# Substitutions in an antibody Fv modelled against a FeoA domain-containing protein

The starting design was an antibody Fv, with heavy (HC) and light (LC) variable domains, modelled against a FeoA domain-containing protein from *Arsenicicoccus*. It sat mainly along the N-terminal stretch of the target sequence. Every structure and binding outcome described here was computed rather than measured.

Target sequence: MPSLEDRVPLGSAPLRAPARVVEVVAAAAPRRRLAELGLRPGAVVQARSRTSGGGRVVAVDGSRIALDRATVSGLIVELADAELADVELTDVEGSAR

Starting design: VH: EVQLQESGPSLVKPSQTLSLTCSVTGDSITSEAWSWIRKFPGNKLEYMGYISKRGGTYYHPSLKSRISITRDTSKNQHYLQLSSVTTEDTATYYCANGSLEYWGEGTLVTVSA VL: DIVLTQSPATLSVTPGDSVSLSCRASQSIETLLHWYQQKSHESPRLLIKYAQFPESGIPSRFSGSGSGTDFTLSINSVETEDFGMYFCQQRFQKPYTFGGGTKLEIK

Folding the sequences together gives this model.
């Protein structure tokens, strides 16, 4: 498994691990649309759950966005420690809280 | 533009400590992880370890008892120390950033009695 | 440790040929596989990251594919400056490991 500060595609990041986007590898139009959703270098994100096609539901800017497999393969992130903001990323795990 | 340059002795005797310096220009050494890699005769590459942005270290398990990677943020340098060397440590030593996008020129270190 | 097996060990070609270099992992490494070129008397150069994404400035004749255990670096129409060593590396699991390399040489 990737360790703290390694760079990996978001599709390879552990679920519920905070990460910072370091690069968005996509064509210009998809890259711009991702940036409009808050998925740009510097953004704090977290993969929350898997989708059936190899994608991820991703928490960013207080929102949850379903991203397909191709997109999460090109979102390169650096895994981060607890210092990343975490409050907007805590509510989906269901029954416990 | 990030540039890395290794420096240190080219000849070290067995049982001594190999000490190398990597000087970094074009970026602060606290902005990324920094790695050491060596290439043995015969084109075998070994990832030796890194020092992270926050100063934590990782070392290859086979080297863990002999290796130290440190840094001096005021000089923008990071360092490799490898103790108790043998002829099997003869290699070209490279420093690189954590993602291995930028590499130094490499320095050949020969361990010989 | 994850072993990366590169084949062939040596590949002799004429400029203009298209070639494929293989890297096979001893267990799944997902897409955390990177390709490096090392020419004589030079440092390694990152070519392809995360199995499929060229590094900035890499000529378009280089491409990468694969996931899991089987990975390929393709060079479409080899040029004379492409001769040298090619290494794969995994950063899926520590210790990070390199393959043994493929030497691309002129026929």
């Amino acid at each position: 498994m990737p360790s703290l500060e390694d760079r990996v595609p978001l599709g390879s990041a552990p679920l519920r691990a905070p990460a910072r986007v370091v690069e968005v590898v996509a064509a210009a139009a998809p890259r711009r649309r991702l940036a409009e959703l808050g998925l740009r270098p510097g953004a704090v994100v977290q993969a929350r759950s898997r989708t059936s096609g190899g994608g991820r539901v991703v928490a960013v800017d207080g929102s949850r966005i379903a991203l397909d497999r191709a997109t999460v393969s090109g979102l390169i992130v650096e895994l981060a420690d607890a210092e990343l903001a975490d409050v907007e990323l805590t509510d989906v795990e269901g029954s416990a809280r | 533009e990030v540039q890395l340059q290794e420096s240190g002795p080219s000849l070290v005797k067995p049982s001594q400590t190999l000490s190398l310096t990597c000087s970094v220009t074009g970026d602060s050494i606290t902005s990324e992880a920094w790695s050491w890699i060596r290439k043995f005769p015969g084109n075998k590459l070994e990832y030796m370890g890194y020092i992270s942005k926050r100063g934590g270290t990782y070392y290859h398990p086979s080297l863990k008892s002999r290796i130290s990677i440190t840094r001096d943020t005021s000089k923008n340098q990071h360092y490799l120390q490898l103790s108790s060397v043998t002829t099997e440590d003869t290699a070209t030593y490279y420093c690189a950033n954590g993602s291995l996008e930028y590499w130094g020129e490499g320095t050949l270190v020969t361990v010989s009695a | 440790d994850i072993v990366l097996t590169q084949s062939p060990a040596t590949l002799s070609v004429t400029p203009g040929d298209s070639v494929s270099l293989s890297c096979r992992a001893s267990q799944s490494i997902e897409t955390l596989l990177h390709w490096y070129q090392q020419k004589s008397h030079e440092s390694p150069r990152l070519l392809i990251k995360y199995a499929q994404f060229p590094e900035s400035g890499i000529p378009s004749r280089f491409s990468g594919s694969g996931s899991g255990t089987d990975f390929t670096l393709s060079i479409n129409s080899v040029e004379t400056e492409d001769f040298g060593m090619y290494f794969c590396q995994q950063r899926f699991q520590k210790p990070y490991t390199f393959g043994g390399g493929t030497k691309l040489e002129i026929k």

Residues were numbered sequentially along each chain, not by an antibody scheme. In CDR-H2, HC Ser52 and Lys53 hydrogen-bonded to target Glu5, while HC Lys53 and Arg54 formed salt bridges with target Glu78, Asp81 and Glu83. LC Leu32, Tyr50 and Phe53 covered a largely nonpolar surface that included target Val8, Pro9, Val25 and Ile76. CDR-L3 hydrogen-bonded to target Met1, Ser3 and Asp6, and LC Lys49 paired with target Glu23.

Each step was made on, and compared with, the best design up to that point, called the reference.

## Step 1: LC L32I and Q52N

Predicted affinity decreased sharply with L32I and Q52N, and both were discarded. LC Leu32 had rested against target Val8, while LC Gln52 only grazed target Ser73. The variant could not be placed reliably. A β-branched isoleucine may have fitted the valine less well, but the two substitutions were not tested separately.

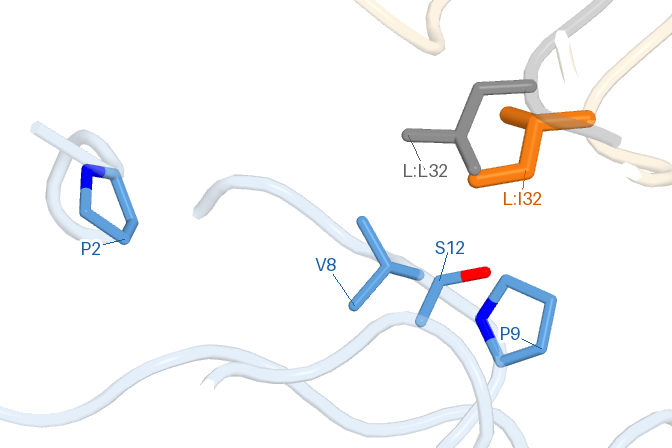
LC L32I near target Pro2, Val8, Pro9 and Ser12, with the old side chain in gray, the new one in orange and target residues in blue. The close-ups each come from a single predicted structure, whose polar contacts are dashed; the description keeps to bonds found in a majority of the models.

## Step 2: LC E30S and F92S

The variant carrying E30S and F92S was expected to be a much weaker binder and was set aside. LC Glu30 had hydrogen-bonded to target Ser12, and the backbone of LC Phe92 to that of target Met1. No dependable complex emerged. Serine has less reach than glutamate and less surface than phenylalanine, and either loss could have mattered.

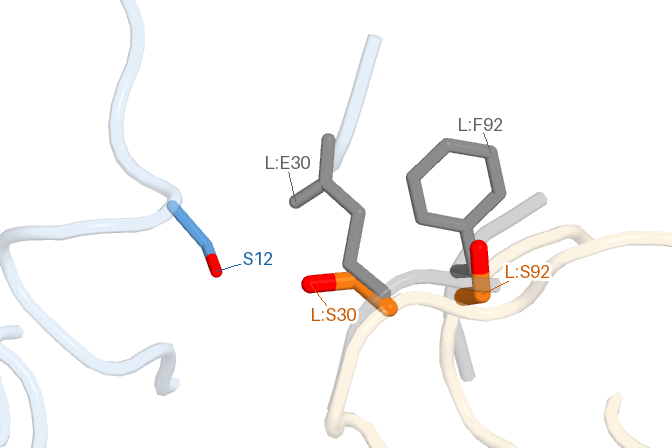
LC E30S and F92S, shown with target Ser12.

## Step 3: LC T31N

T31N was predicted to be strongly deleterious, so threonine stayed. LC Thr31 had made only glancing contact with target Pro9 and Ser12, yet the variant's binding mode was uncertain. Such light contacts did not explain a loss of this size.

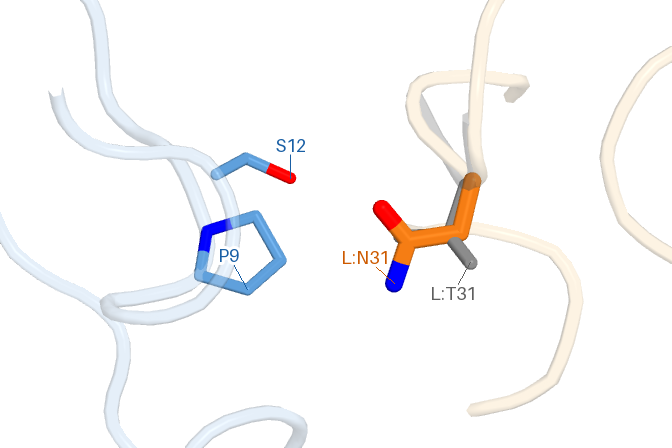
LC T31N superposed on the reference pose, beside target Pro9 and Ser12.

## Step 4: LC Y50F and Q93H

Predicted affinity increased with Y50F and Q93H, and both entered the reference. LC Phe50 kept the tyrosine's packing against target Arg7, Val8, Pro9 and Ile76, but lacked the hydroxyl that had bonded to the Arg7 backbone. LC His93 brushed target Met1, where glutamine had made no lasting contact, and the backbone bond between LC Phe92 and target Met1 disappeared. The hydroxyl appeared dispensable, although this step alone could credit neither substitution.

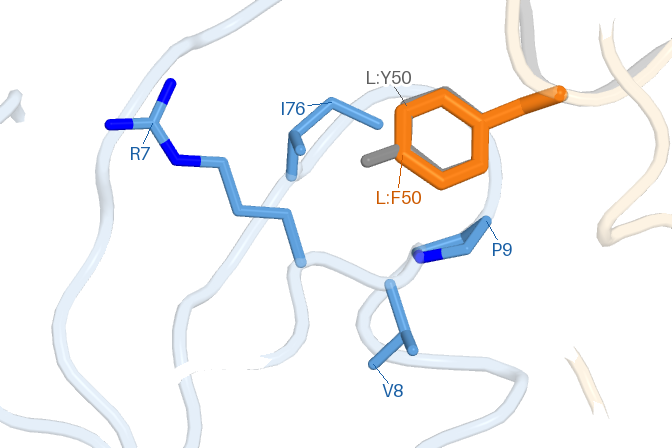
LC Y50F with target Arg7, Val8, Pro9 and Ile76.

## Step 5: HC S52I

S52I was expected to enhance affinity and was carried forward. In the reference, HC Ser52 lay against target Glu5. Isoleucine kept that contact and also reached target Leu4. The gain probably came from burying more nonpolar surface against the leucine, which a small polar side chain could not do.

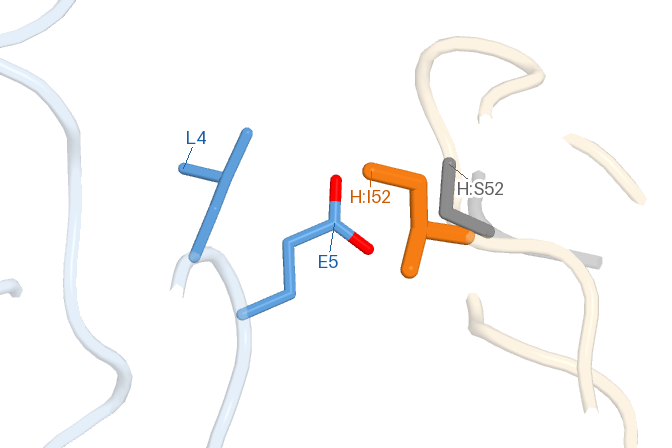
HC S52I with target Leu4 and Glu5.

## Step 6: LC K94D

The predicted effect of K94D was strongly negative, and lysine was retained. LC Lys94 had donated a hydrogen bond to target Ser3, whereas the variant found no well-defined position on the target. Aspartate is shorter and would put a negative charge near target Asp6, so lost reach and repulsion were both plausible causes.

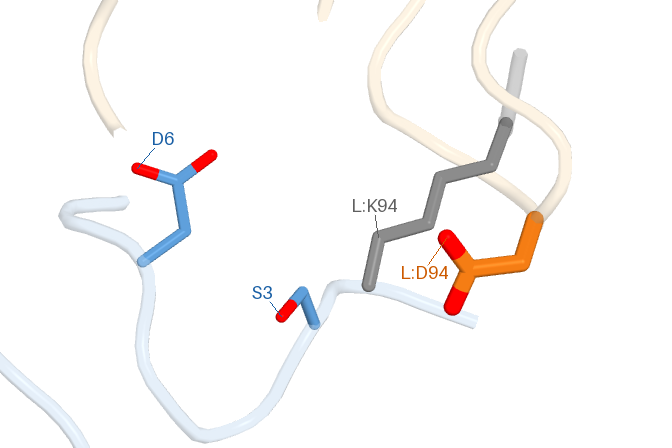
LC K94D with target Ser3 and Asp6.

## Step 7: LC F50Y

The reversion F50Y was predicted to be neutral, and the reference kept phenylalanine. Tyrosine restored the hydrogen bond to the target Arg7 backbone with the same packing partners, and LC Lys94 gained a salt bridge to target Asp6. The ring therefore seemed to matter more than its hydroxyl, perhaps because the bond only repaid the cost of removing water from that group. This also pointed to Q93H as the likelier source of the gain in step 4.

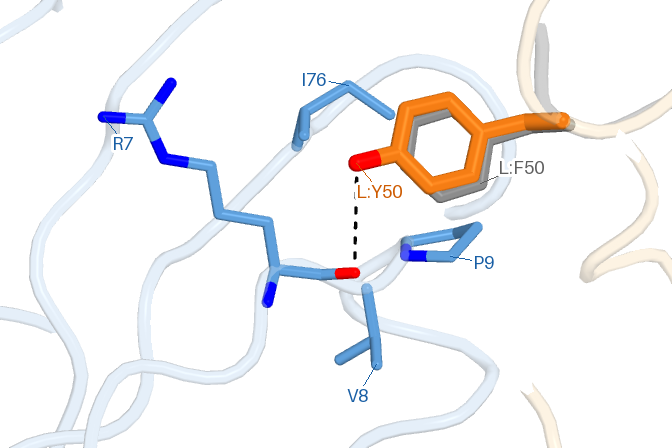
LC F50Y with target Arg7, Val8, Pro9 and Ile76.

## Step 8: LC Y96D

Y96D was expected to reduce affinity greatly and was not kept. LC Tyr96 had hydrogen-bonded to target Asp6, and the variant gave no trustworthy arrangement. Aspartate removed both that donor and a large ring, and may have been too short to occupy the vacated space.

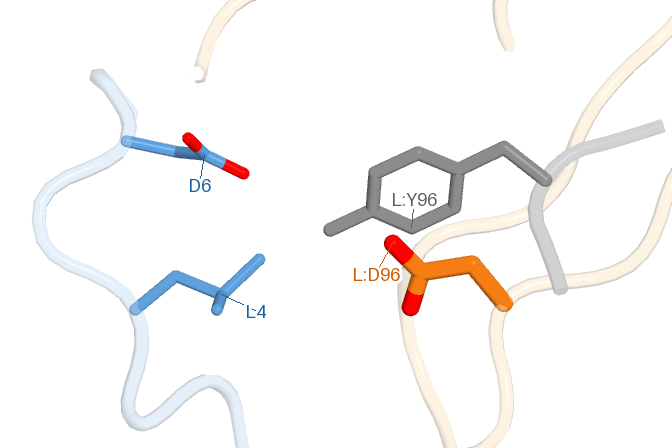
LC Y96D with target Leu4 and Asp6.

## Step 9: LC Y96E

Y96E was predicted to be beneficial and joined the reference. The hydrogen bond to target Asp6 gave way to a close approach of two negative charges, normally unfavorable. However, LC Lys94 exchanged its bond to target Ser3 for a salt bridge with target Asp6, LC Phe92 settled against target Pro2, and HC Arg54 regained a salt bridge with target Glu83.

These adjustments may have outweighed the repulsion. Because aspartate carries the same charge, the contrast with step 8 suggested that side-chain length mattered here.

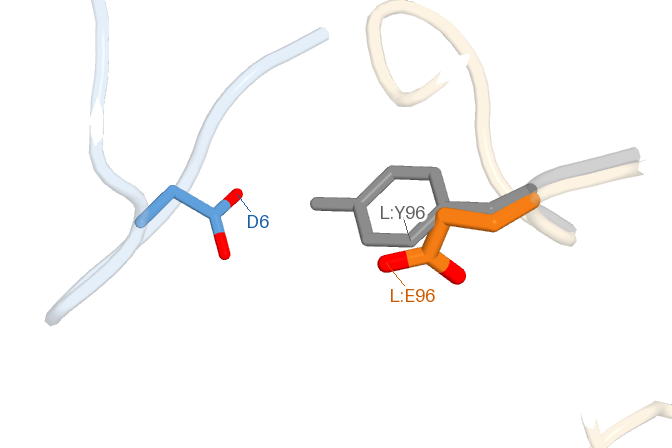
LC Y96E with target Asp6.

## Step 10: HC E101Y

With E101Y, predicted affinity decreased steeply, leaving the reference unchanged. HC Glu101, in CDR-H3, had no persistent contact with the target, and the variant's placement was unreliable. Target contacts offered no explanation, though a role within the Fv was possible.

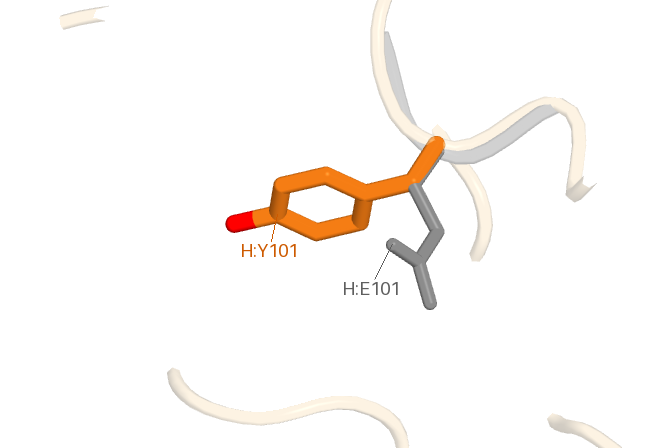
HC E101Y superposed on the reference pose, with no target residue near enough to draw.

## Step 11: LC P54A

P54A left predicted affinity essentially unchanged and was not adopted. Neither proline nor alanine at this CDR-L2 position engaged the target consistently. Elsewhere, HC Tyr58 gained a hydrogen bond to target Ser3 and HC Arg54 lost its bridge to target Glu83, changes that may have offset each other.

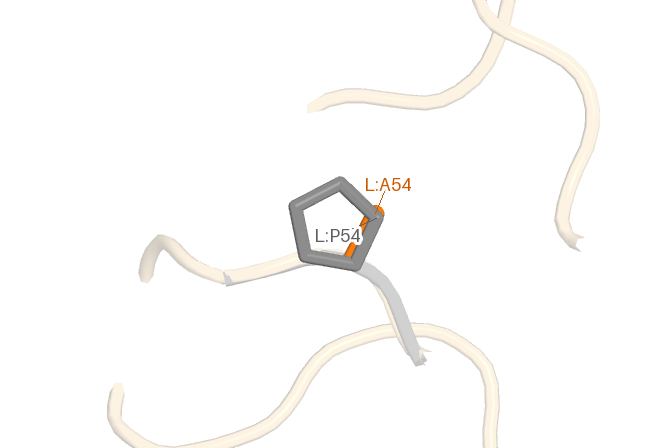
LC P54A, with no target residue close enough to show.

## Step 12: LC R91S

The R91S variant was expected to be a far weaker binder, so arginine remained. LC Arg91, in CDR-L3, had not been in stable contact with the target, yet its replacement left the complex poorly defined. Any contribution was presumably indirect, for example through neighboring Fv side chains.

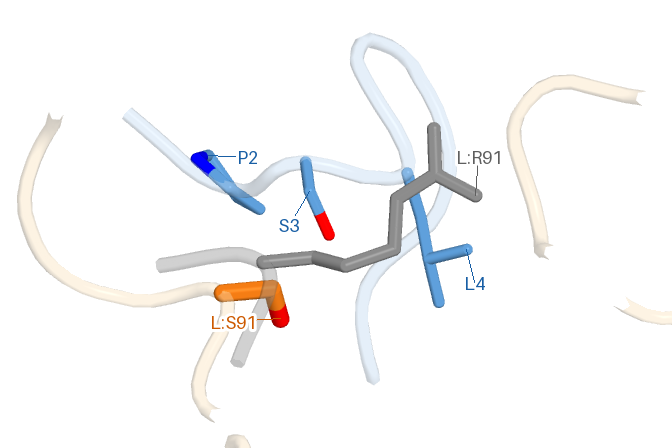
LC R91S with target Pro2, Ser3 and Leu4.

## Step 13: LC K94V

K94V had a strongly negative predicted effect and was rejected. LC Lys94 now formed a salt bridge with target Asp6, which valine could not supply, and no convincing pose was obtained. Together with K94D, this suggested that avoiding a negative charge was not enough and that the site favored a long, positively charged donor.

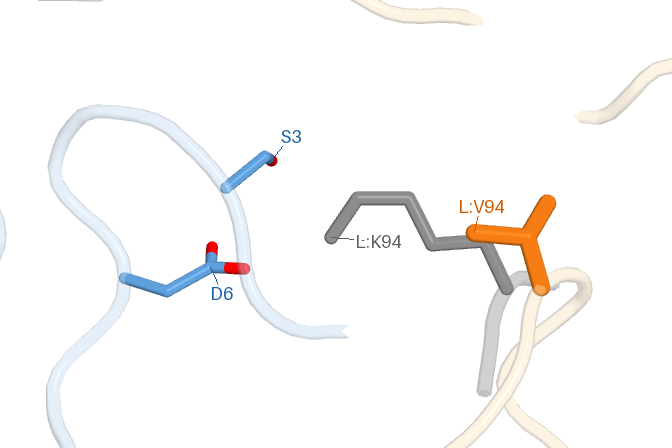
LC K94V overlaid on the reference pose, with target Ser3 and Asp6.

## Step 14: LC F50L

A large decrease in predicted affinity followed F50L, and phenylalanine stayed. LC Phe50 had spanned target Arg7, Val8, Pro9 and Ile76, while the leucine variant could not be positioned with confidence. Since tyrosine and phenylalanine had performed alike, this patch seemed to need a flat aromatic ring, beyond simple hydrophobicity.

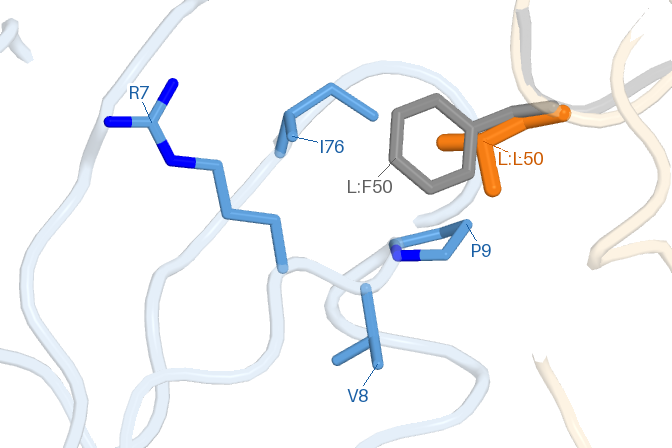
LC F50L overlaid on the reference pose, with target Arg7, Val8, Pro9 and Ile76.

## Step 15: HC E101Y and LC E96H

Together, HC E101Y and LC E96H were predicted to be highly deleterious, and the pair was dropped. Histidine removed the like charge beside target Asp6, while HC Glu101 had no regular target partner to lose. The binding geometry was nevertheless unresolved. E96H thus did not rescue E101Y, and its own effect remained unknown.

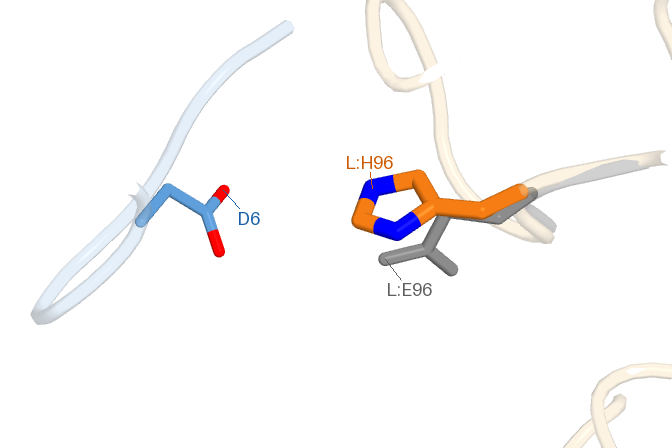
LC E96H superposed on the reference pose, with target Asp6.

## Step 16: HC E101Y, LC R91S and LC E96H

Predicted affinity increased when HC E101Y, LC R91S and LC E96H were combined, and this variant became the reference. None of the new side chains held a steady contact with the target. The like-charge pairing with target Asp6 was gone, LC Lys94 recovered its hydrogen bond to target Ser3, and HC Arg54 lost its bridge to target Glu83.

Only R91S separated this variant from that of step 15, yet alone it had been predicted to be strongly deleterious. One inference was that LC Arg91 and the two glutamates formed an interdependent charged group, which tolerated complete replacement better than the partial replacements tried. The target contacts could not establish this.

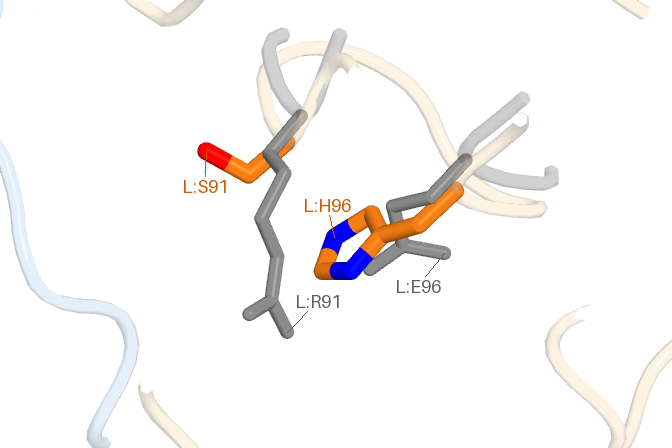
LC E96H and R91S, with no target residue near enough to draw.

## The final design

The best design overall was that of step 16, carrying HC S52I and E101Y and LC Y50F, R91S, Q93H and Y96H relative to the start. It was expected to be a much stronger binder than the starting Fv, and its interface was modelled with confidence.

Final design: VH: EVQLQESGPSLVKPSQTLSLTCSVTGDSITSEAWSWIRKFPGNKLEYMGYIIKRGGTYYHPSLKSRISITRDTSKNQHYLQLSSVTTEDTATYYCANGSLYYWGEGTLVTVSA VL: DIVLTQSPATLSVTPGDSVSLSCRASQSIETLLHWYQQKSHESPRLLIKFAQFPESGIPSRFSGSGSGTDFTLSINSVETEDFGMYFCQQSFHKPHTFGGGTKLEIK

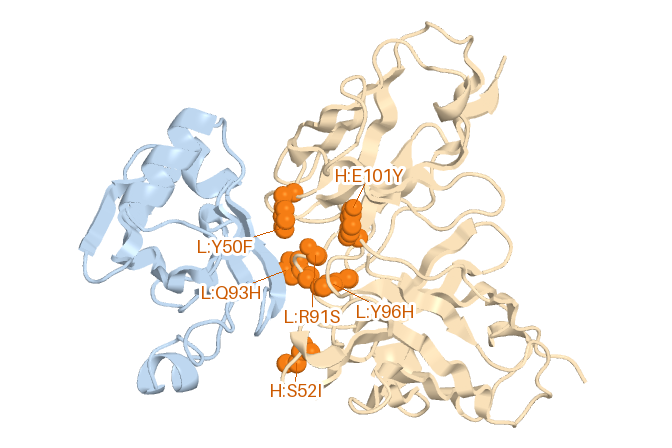
The whole final complex, with the target in pale blue, the binder in pale orange and side chains that differ from the start as orange spheres.

## What the predictions favored

The predictions favored nonpolar packing surrounded by polar contacts. An aromatic ring at LC position 50, either phenylalanine or tyrosine, covered target Arg7 to Pro9 and Ile76. Beside it, LC Leu32 met target Val8 and Pro9, and LC Phe53, which was never varied, met target Val25, Ser73 and Gly74. At HC position 52, isoleucine was preferred to serine next to target Leu4.

The target's acidic residues were matched by lysines. LC Lys94, bonded to target Ser3 and Asp6, had the best support, while the bridges from HC Lys53 to target Glu78 and LC Lys49 to target Glu23 were present but untested. Further hydrogen bonds joined the CDR-H2 backbone to target Glu5, HC Tyr50 to target Asp6, LC Glu30 to target Ser12, and LC Phe92 and His93 to the target Met1 backbone.

On the LC, the predictions disfavored leucine at 50, aspartate or valine at 94, aspartate at 96, asparagine at 31, and the pairs L32I/Q52N and E30S/F92S. Lack of target contact did not make a position safe to change: HC Tyr101, LC Ser91 and LC His96 were favored as a set, and every subset tried sharply reduced predicted affinity.